Changes to a minibinder against an acetyltransferase family protein

Target, an acetyltransferase family protein: MSIPSNPEDGTGSGDVRTVELAEDERRYVLLIDGERVGTTAYVDHGAQRVFVHTEIDMNQSGKGLGSTLVSGALADVRARGLRVVAICPFTAAYLRGHREYDDIVDPVTPRLKADLREAHLL

Starting minibinder: SKEEMFEKGLKLAIELFDKFMDGDKETALEGFRELSSKYSAEELKEMRELLIENGLSSTYLLELFDEVIKEKENQ

The predicted pose of the binder on its target:
Amino acid sequence: MSIPSNPEDGTGSGDVRTVELAEDERRYVLLIDGERVGTTAYVDHGAQRVFVHTEIDMNQSGKGLGSTLVSGALADVRARGLRVVAICPFTAAYLRGHREYDDIVDPVTPRLKADLREAHLL
Amino acid sequence: SKEEMFEKGLKLAIELFDKFMDGDKETALEGFRELSSKYSAEELKEMRELLIENGLSSTYLLELFDEVIKEKENQ
Repeated sequence: MSIPSNPEDGTGSGDVRTVELAEDERRYVLLIDGERVGTTAYVDHGAQRVFVHTEIDMNQSGKGLGSTLVSGALADVRARGLRVVAICPFTAAYLRGHREYDDIVDPVTPRLKADLREAHLL
Repeated sequence: SKEEMFEKGLKLAIELFDKFMDGDKETALEGFRELSSKYSAEELKEMRELLIENGLSSTYLLELFDEVIKEKENQ
């Protein structure tokens, strides 16, 4: 499923950036001109989409790719009426700088971490 | 304790990604050197292992840890 994104961080570059949900893999994928350059993986806990792992291709660094990937993922979470929990340090850092998502962010709690560890999802 | 070291490693990773998200690898590495300056190579190794054990590492993050650990061991 393709998620439309508006990669404003790539102003002037001319590349085509797409954030797709790979639901069967439980991750969002960033594509540049059809090439997979980053992923952010999640697990769902009730109505919470819990982001646990992010990878970015270092050959493409310095182009705002992390911001593009995470903003695309968060737009999808909002469109689905879900909440976001940022265990992944990458996503947590993004949210610290982007307060416009505060309305859908839930805190990481010890109980949530314990639940995920017990299920072997962390 | 392990829990304290894990929380330090997690905080360090979050602070690192604040610097990386809009910069290149060299800028992120420079930021990581500064952020990790107060920790020994052995503390960074422990943080690194705990992040892996908890599924919170990435190839990129581990490469930065390894670079700084190597630098500290050569001093």

Every structure and binding effect described here was computed rather than measured.

The first round made Met21Thr in a binder loop. Basically, it pushed predicted binding downward from the starting design, our reference until something bettered it. Met21 had lain against the target's Gly66, Phe90, Ala93 and Tyr94, whereas the variant could not be placed reliably. A short, polar threonine probably could not cover that largely hydrophobic patch.

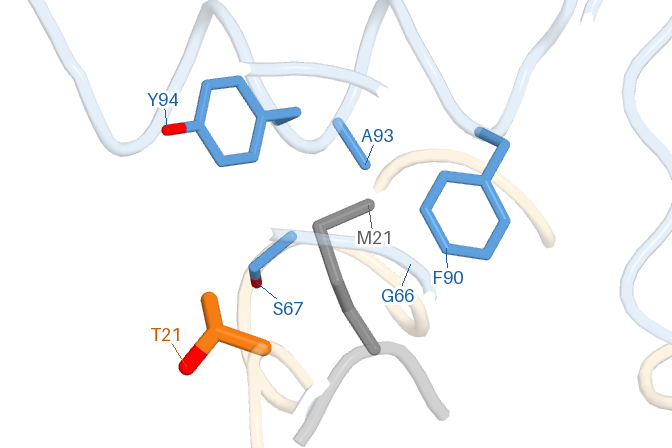
Met21Thr, with the old side chain gray, the new one orange, and target residues including Gly66, Phe90, Ala93 and Tyr94 blue. Each close-up shows one of several predicted models, with close polar atoms joined by dashes; the text follows the consensus of the predictions, so the two can differ.

The binder was next altered by Thr59Glu, in helix 4, and its modelled grip loosened. The backbone of Thr59 had hydrogen-bonded to the target's Glu55. No trustworthy pose emerged with glutamate, though repulsion between neighbouring carboxylates seemed a reasonable explanation.

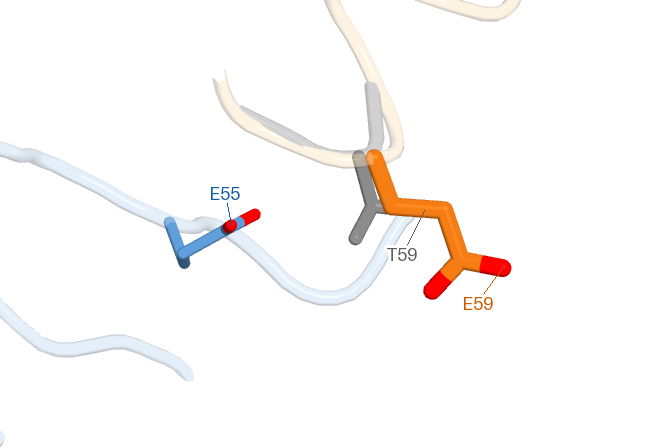
Thr59Glu, overlaid on the reference pose beside target Glu55.

The Asp18Trp variant, set against the reference, was a weaker predicted binder. Asp18, on helix 1, had only grazed the target's Ala93 and Arg96, and the variant's position was uncertain. Trading a negative charge for a bulky indole may have been unfavourable beside that arginine.

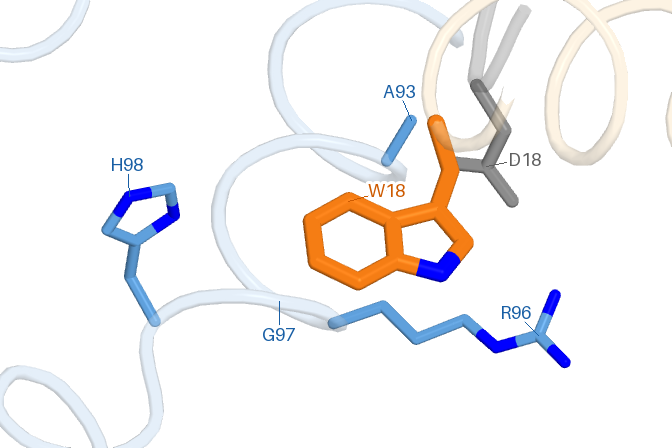
Asp18Trp with target Ala93, Arg96, Gly97 and His98.

Lys25Tyr, in helix 2, was expected to weaken binding. The lysine had rested against the target's Met58, presumably through its flexible hydrocarbon stem. A rigid ring might have fitted less well there, but the modelled complex was too doubtful to show it.

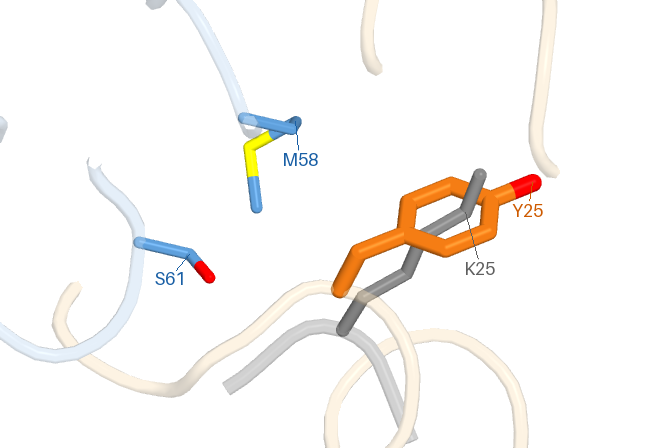
Lys25Tyr beside target Met58 and Ser61.

With Phe17Asn, in helix 1, computed engagement of the target waned. Phe17 had packed against the target's Pro89 and Phe90, both natural partners for an aromatic ring. The variant found no convincing placement, plausibly because a small amide offered those rings little nonpolar surface.

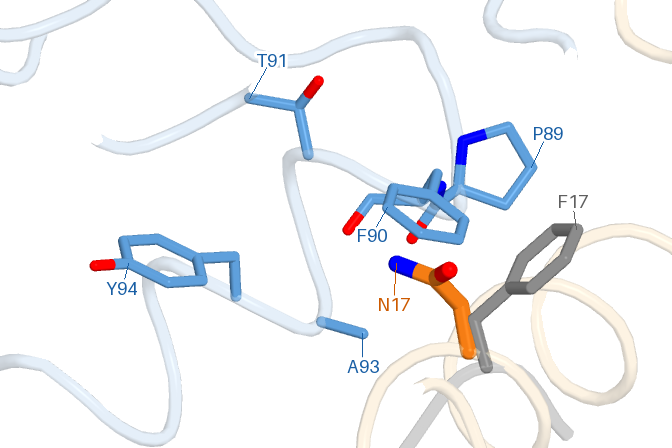
Phe17Asn, superimposed on the reference pose near target Pro89 and Phe90.

Glu7Tyr, early in helix 1, weakened predicted binding. Glu7 had just brushed the target's Lys113, and the variant's pose was unresolved. A loose charge attraction may have been lost, but so marginal a contact explained little.

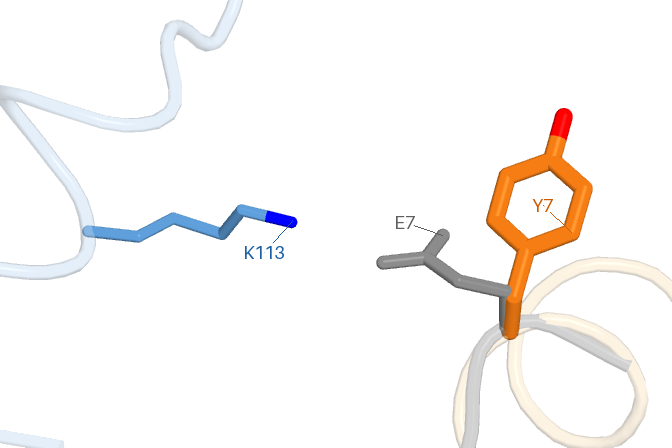
Glu7Tyr, overlaid on the reference pose with target Lys113.

The next round returned to helix 2 with Lys25Trp, which drove modelled binding downward. Here too, lysine's contact with the target's Met58 gave way to an unreliable pose. Taken with the tyrosine result, this suggested that large aromatics suited the position poorly.

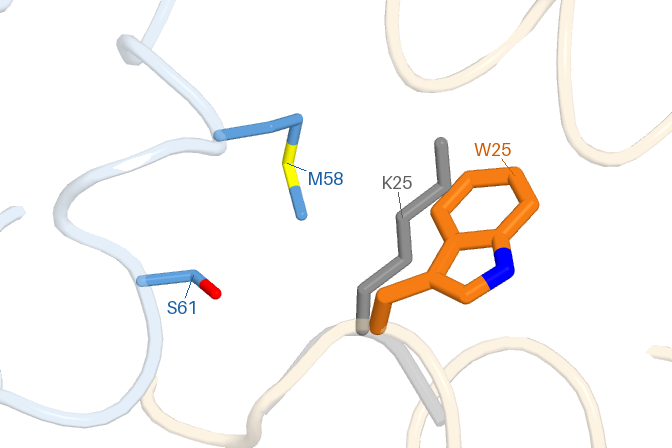
Lys25Trp, laid onto the reference pose beside target Met58 and Ser61.

Helix 4 was then altered by Tyr60Arg, and the binder's predicted hold slackened. Tyr60 had also leaned on the target's Met58. Where the arginine went was unclear, but a charged guanidinium would likely have made a poor neighbour for a greasy methionine.

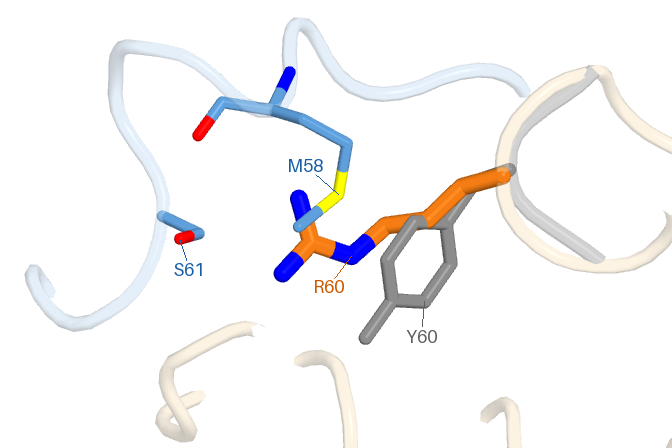
Tyr60Arg, superimposed on the reference pose with target Met58 and Ser61.

Compared with the reference, the Glu15Gln variant was computed to bind more weakly. Glu15, on helix 1, had made only glancing contact with the target's Arg96, and the variant gave no dependable complex. Since glutamine has nearly the same shape, the missing charge was the likelier cause.

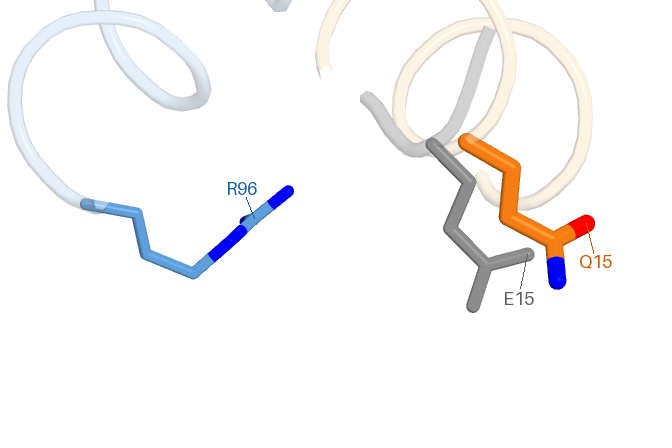
Glu15Gln near target Arg96.

Phe20Arg, at the end of helix 1, was expected to impair binding. Phe20 had scarcely reached the target's Met58, and the variant's placement was in doubt, so the contacts did not account for the result. Perhaps the ring had supported the binder's own fold. The starting design remained the reference.

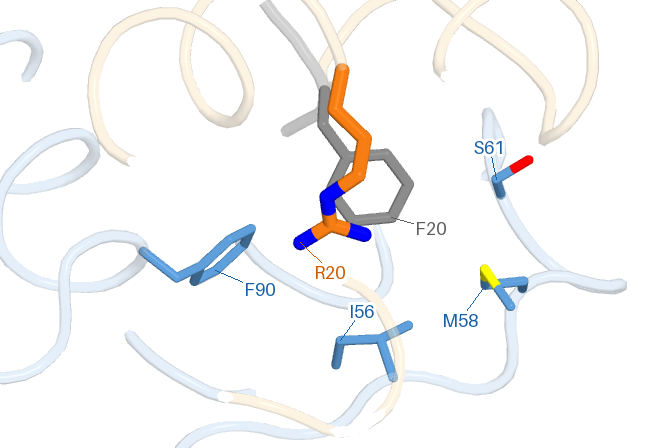
Phe20Arg with target Ile56, Met58, Ser61 and Phe90.

Predicted engagement by the Asp18Glu variant intensified greatly. Where aspartate had skimmed the target's Ala93 and Arg96, glutamate packed against both and formed a salt bridge with Arg96. The extra methylene apparently carried the charge far enough from helix 1 to pair properly, something the uncharged tryptophan could not offer. This variant became the reference.

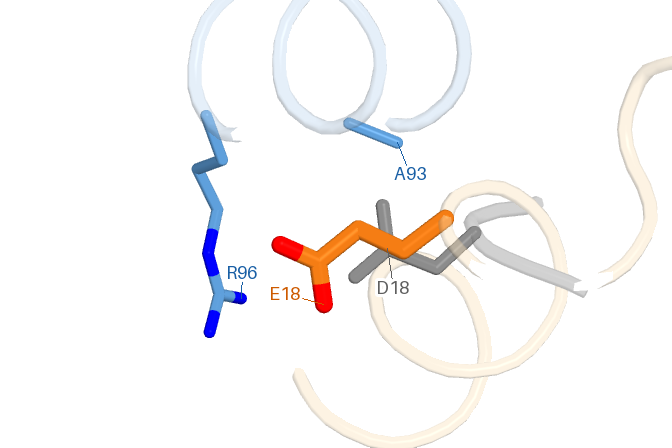
Asp18Glu with target Ala93 and Arg96.

Leu56Phe, in the loop before helix 4, weakened modelled binding relative to that new reference. Both side chains lay on the target's Ile87 and Pro89. With phenylalanine, however, the backbone of binder Ser57 lost its hydrogen bond to target His53, and binder Lys25 came off target Met58. Accommodating the larger ring may have displaced the loop.

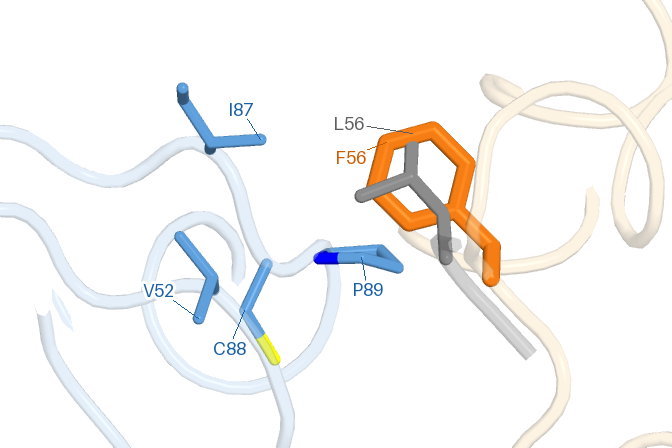
Leu56Phe among target Val52, Ile87, Cys88 and Pro89.

Tyr60Met, in helix 4, pushed predicted binding upward. Methionine kept the tyrosine's contact with target Met58 and also reached target Phe90. A flexible, nonpolar chain seemed to fit between them better than a stiff ring or the charged arginine tried earlier. The change was carried forward alongside Asp18Glu.

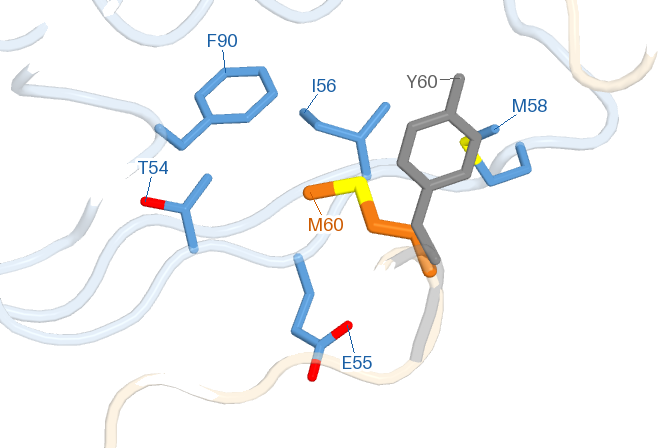
Tyr60Met with target Glu55, Ile56, Met58 and Phe90.

The binder was then altered by Lys25Gln, and its computed grip loosened sharply. Glutamine still touched target Met58 and even hydrogen-bonded to its backbone, but the position's backbone hydrogen bond to target Ser61 disappeared. So did the main-chain bond from binder Gly23 to target Gly62 and the packing of binder Ala13 on target Pro89, although binder Met21 gained contact with target Ser67. The new bond may have come at the cost of shifting the binder along the target's loop. Like the aromatics, glutamine was no substitute for lysine.

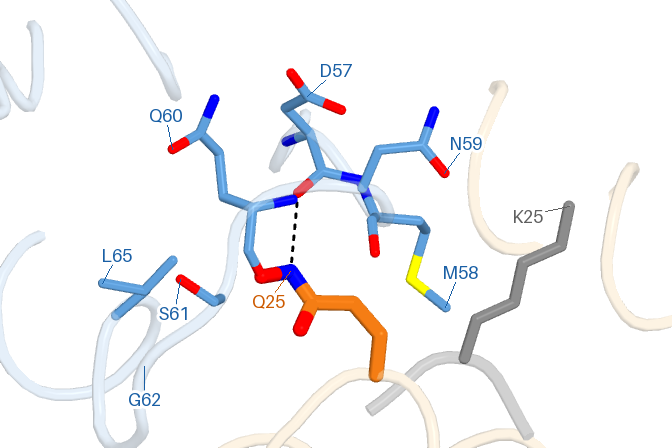
Lys25Gln alongside target Met58, Asn59, Ser61 and Gly62.

The Ala28Met variant, set against the reference, was a stronger predicted binder. Ala28, in helix 2, had made no consistent contact with the target, while the longer side chain reached target Met58. It probably buried more of a hydrophobic residue already flanked by binder Lys25 and Met60. This change joined Asp18Glu and Tyr60Met in the reference.

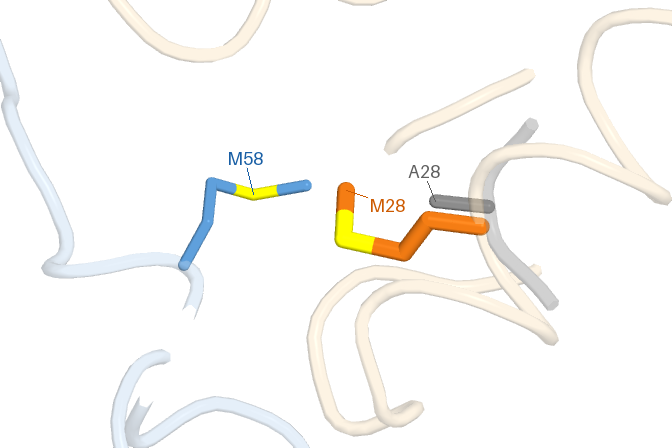
Ala28Met beside target Met58.

Asp22Ser, in the loop after helix 1, was expected to weaken binding. Aspartate had sat against target Gly64 and hydrogen-bonded to the backbone of Gly66 and Ser67, as well as the Ser67 side chain. Serine made only a main-chain bond to Gly64. Elsewhere, binder Ala13, Gly23 and Lys25 lost their respective contacts with target Pro89, Gly62 and Ser61, though Lys25 gained a hydrogen bond to target Asn59. Carboxylates suit the exposed amides at the start of a helix, and a short, neutral serine presumably could not cap the target's helix that way.

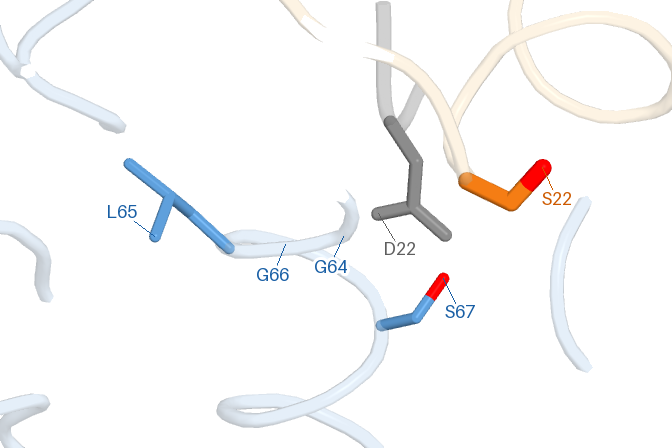
Asp22Ser with target Gly64, Leu65, Gly66 and Ser67.

With Thr59Ser, in helix 4, modelled engagement persisted essentially unchanged. Both residues hydrogen-bonded to target Glu55 through backbone and side chain, suggesting that the hydroxyl mattered more than threonine's methyl. The reference kept Thr59.

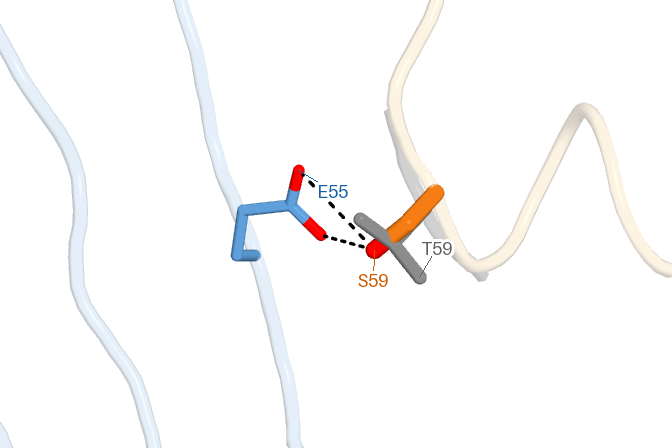
Thr59Ser next to target Glu55.

Glu18Asp, restoring the starting residue in helix 1, weakened predicted binding severely. The packing and salt bridge with target Arg96 vanished, leaving faint contact with target Ala93 and Gly97, and binder Lys25 lost its backbone bond to target Ser61. Glutamate's reach appeared to matter even with both new methionines present.

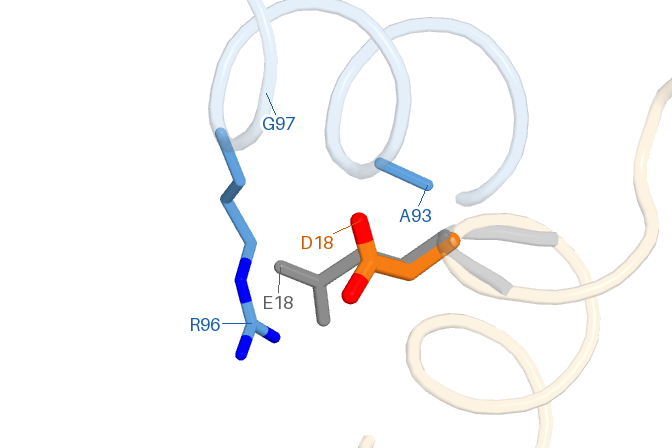
Glu18Asp with target Ala93, Arg96 and Gly97.

Phe17Leu, also in helix 1, sent computed binding downward. Leucine still met target Pro89 and Phe90, but binder Ala13, Met21 and Met60 parted from target Pro89, Ala93 and Ile56, respectively, while binder Asn54 gained a hydrogen bond to target Arg117. Hydrophobicity alone seemed insufficient, and the full ring may have kept the surrounding residues seated.

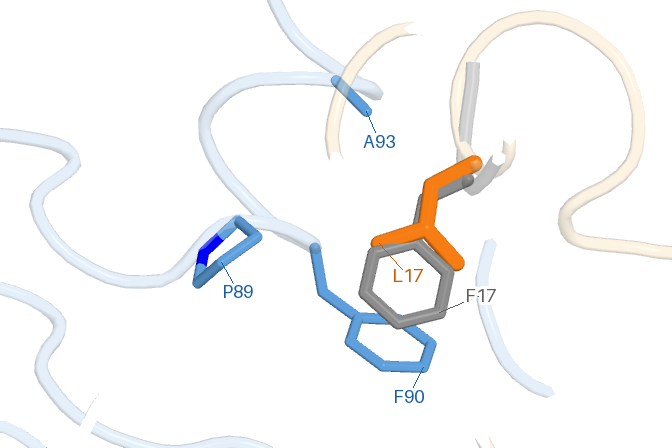
Phe17Leu with target Pro89, Phe90 and Ala93.

The best design overall carried Asp18Glu, Ala28Met and Tyr60Met, and was predicted to bind far better than the start, with a confidently modelled interface.

Its sequence: SKEEMFEKGLKLAIELFEKFMDGDKETMLEGFRELSSKYSAEELKEMRELLIENGLSSTMLLELFDEVIKEKENQ

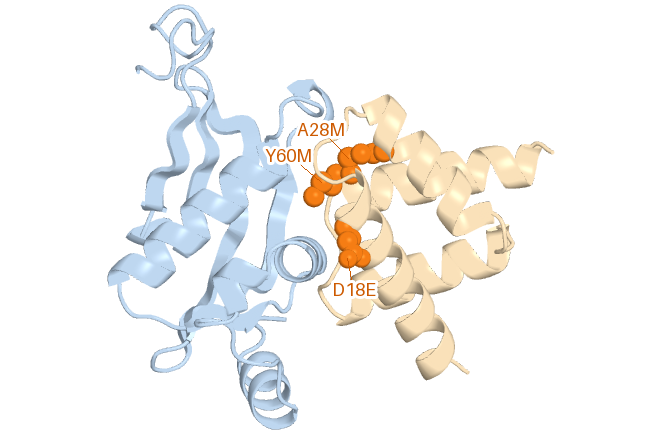
The whole final complex, with the target pale blue, the binder pale orange and the side chains that differ from the start as orange spheres.

The predictions favoured a binder that covered two neighbouring hydrophobic areas of this target. The target helix bearing Pro89, Phe90, Ala93 and Tyr94 was met by binder Leu10, Ala13 and Ile14, with an aromatic ring preferred at 17 and a long nonpolar chain at 21. Target Met58 was best enclosed by lysine at binder position 25 and methionines at 28 and 60.

Around that packing, they favoured well-placed polar groups on the binder: glutamate at 18, long enough to pair with target Arg96, aspartate at 22 to cap the target helix at Gly66 and Ser67, and a small hydroxyl residue at 59 for target Glu55. Backbone hydrogen bonds from binder Gly23, Lys25 and Ser57 also seemed worth preserving, as several variants predicted to be weaker lost one or more of them.

The binder changes to avoid, by these predictions, were smaller residues at 17, 21 or 22, aspartate or tryptophan at 18, aromatics or glutamine at 25, phenylalanine in place of Leu56, glutamate at 59, arginine at 20 or 60, and loss of the peripheral acids at 7 and 15.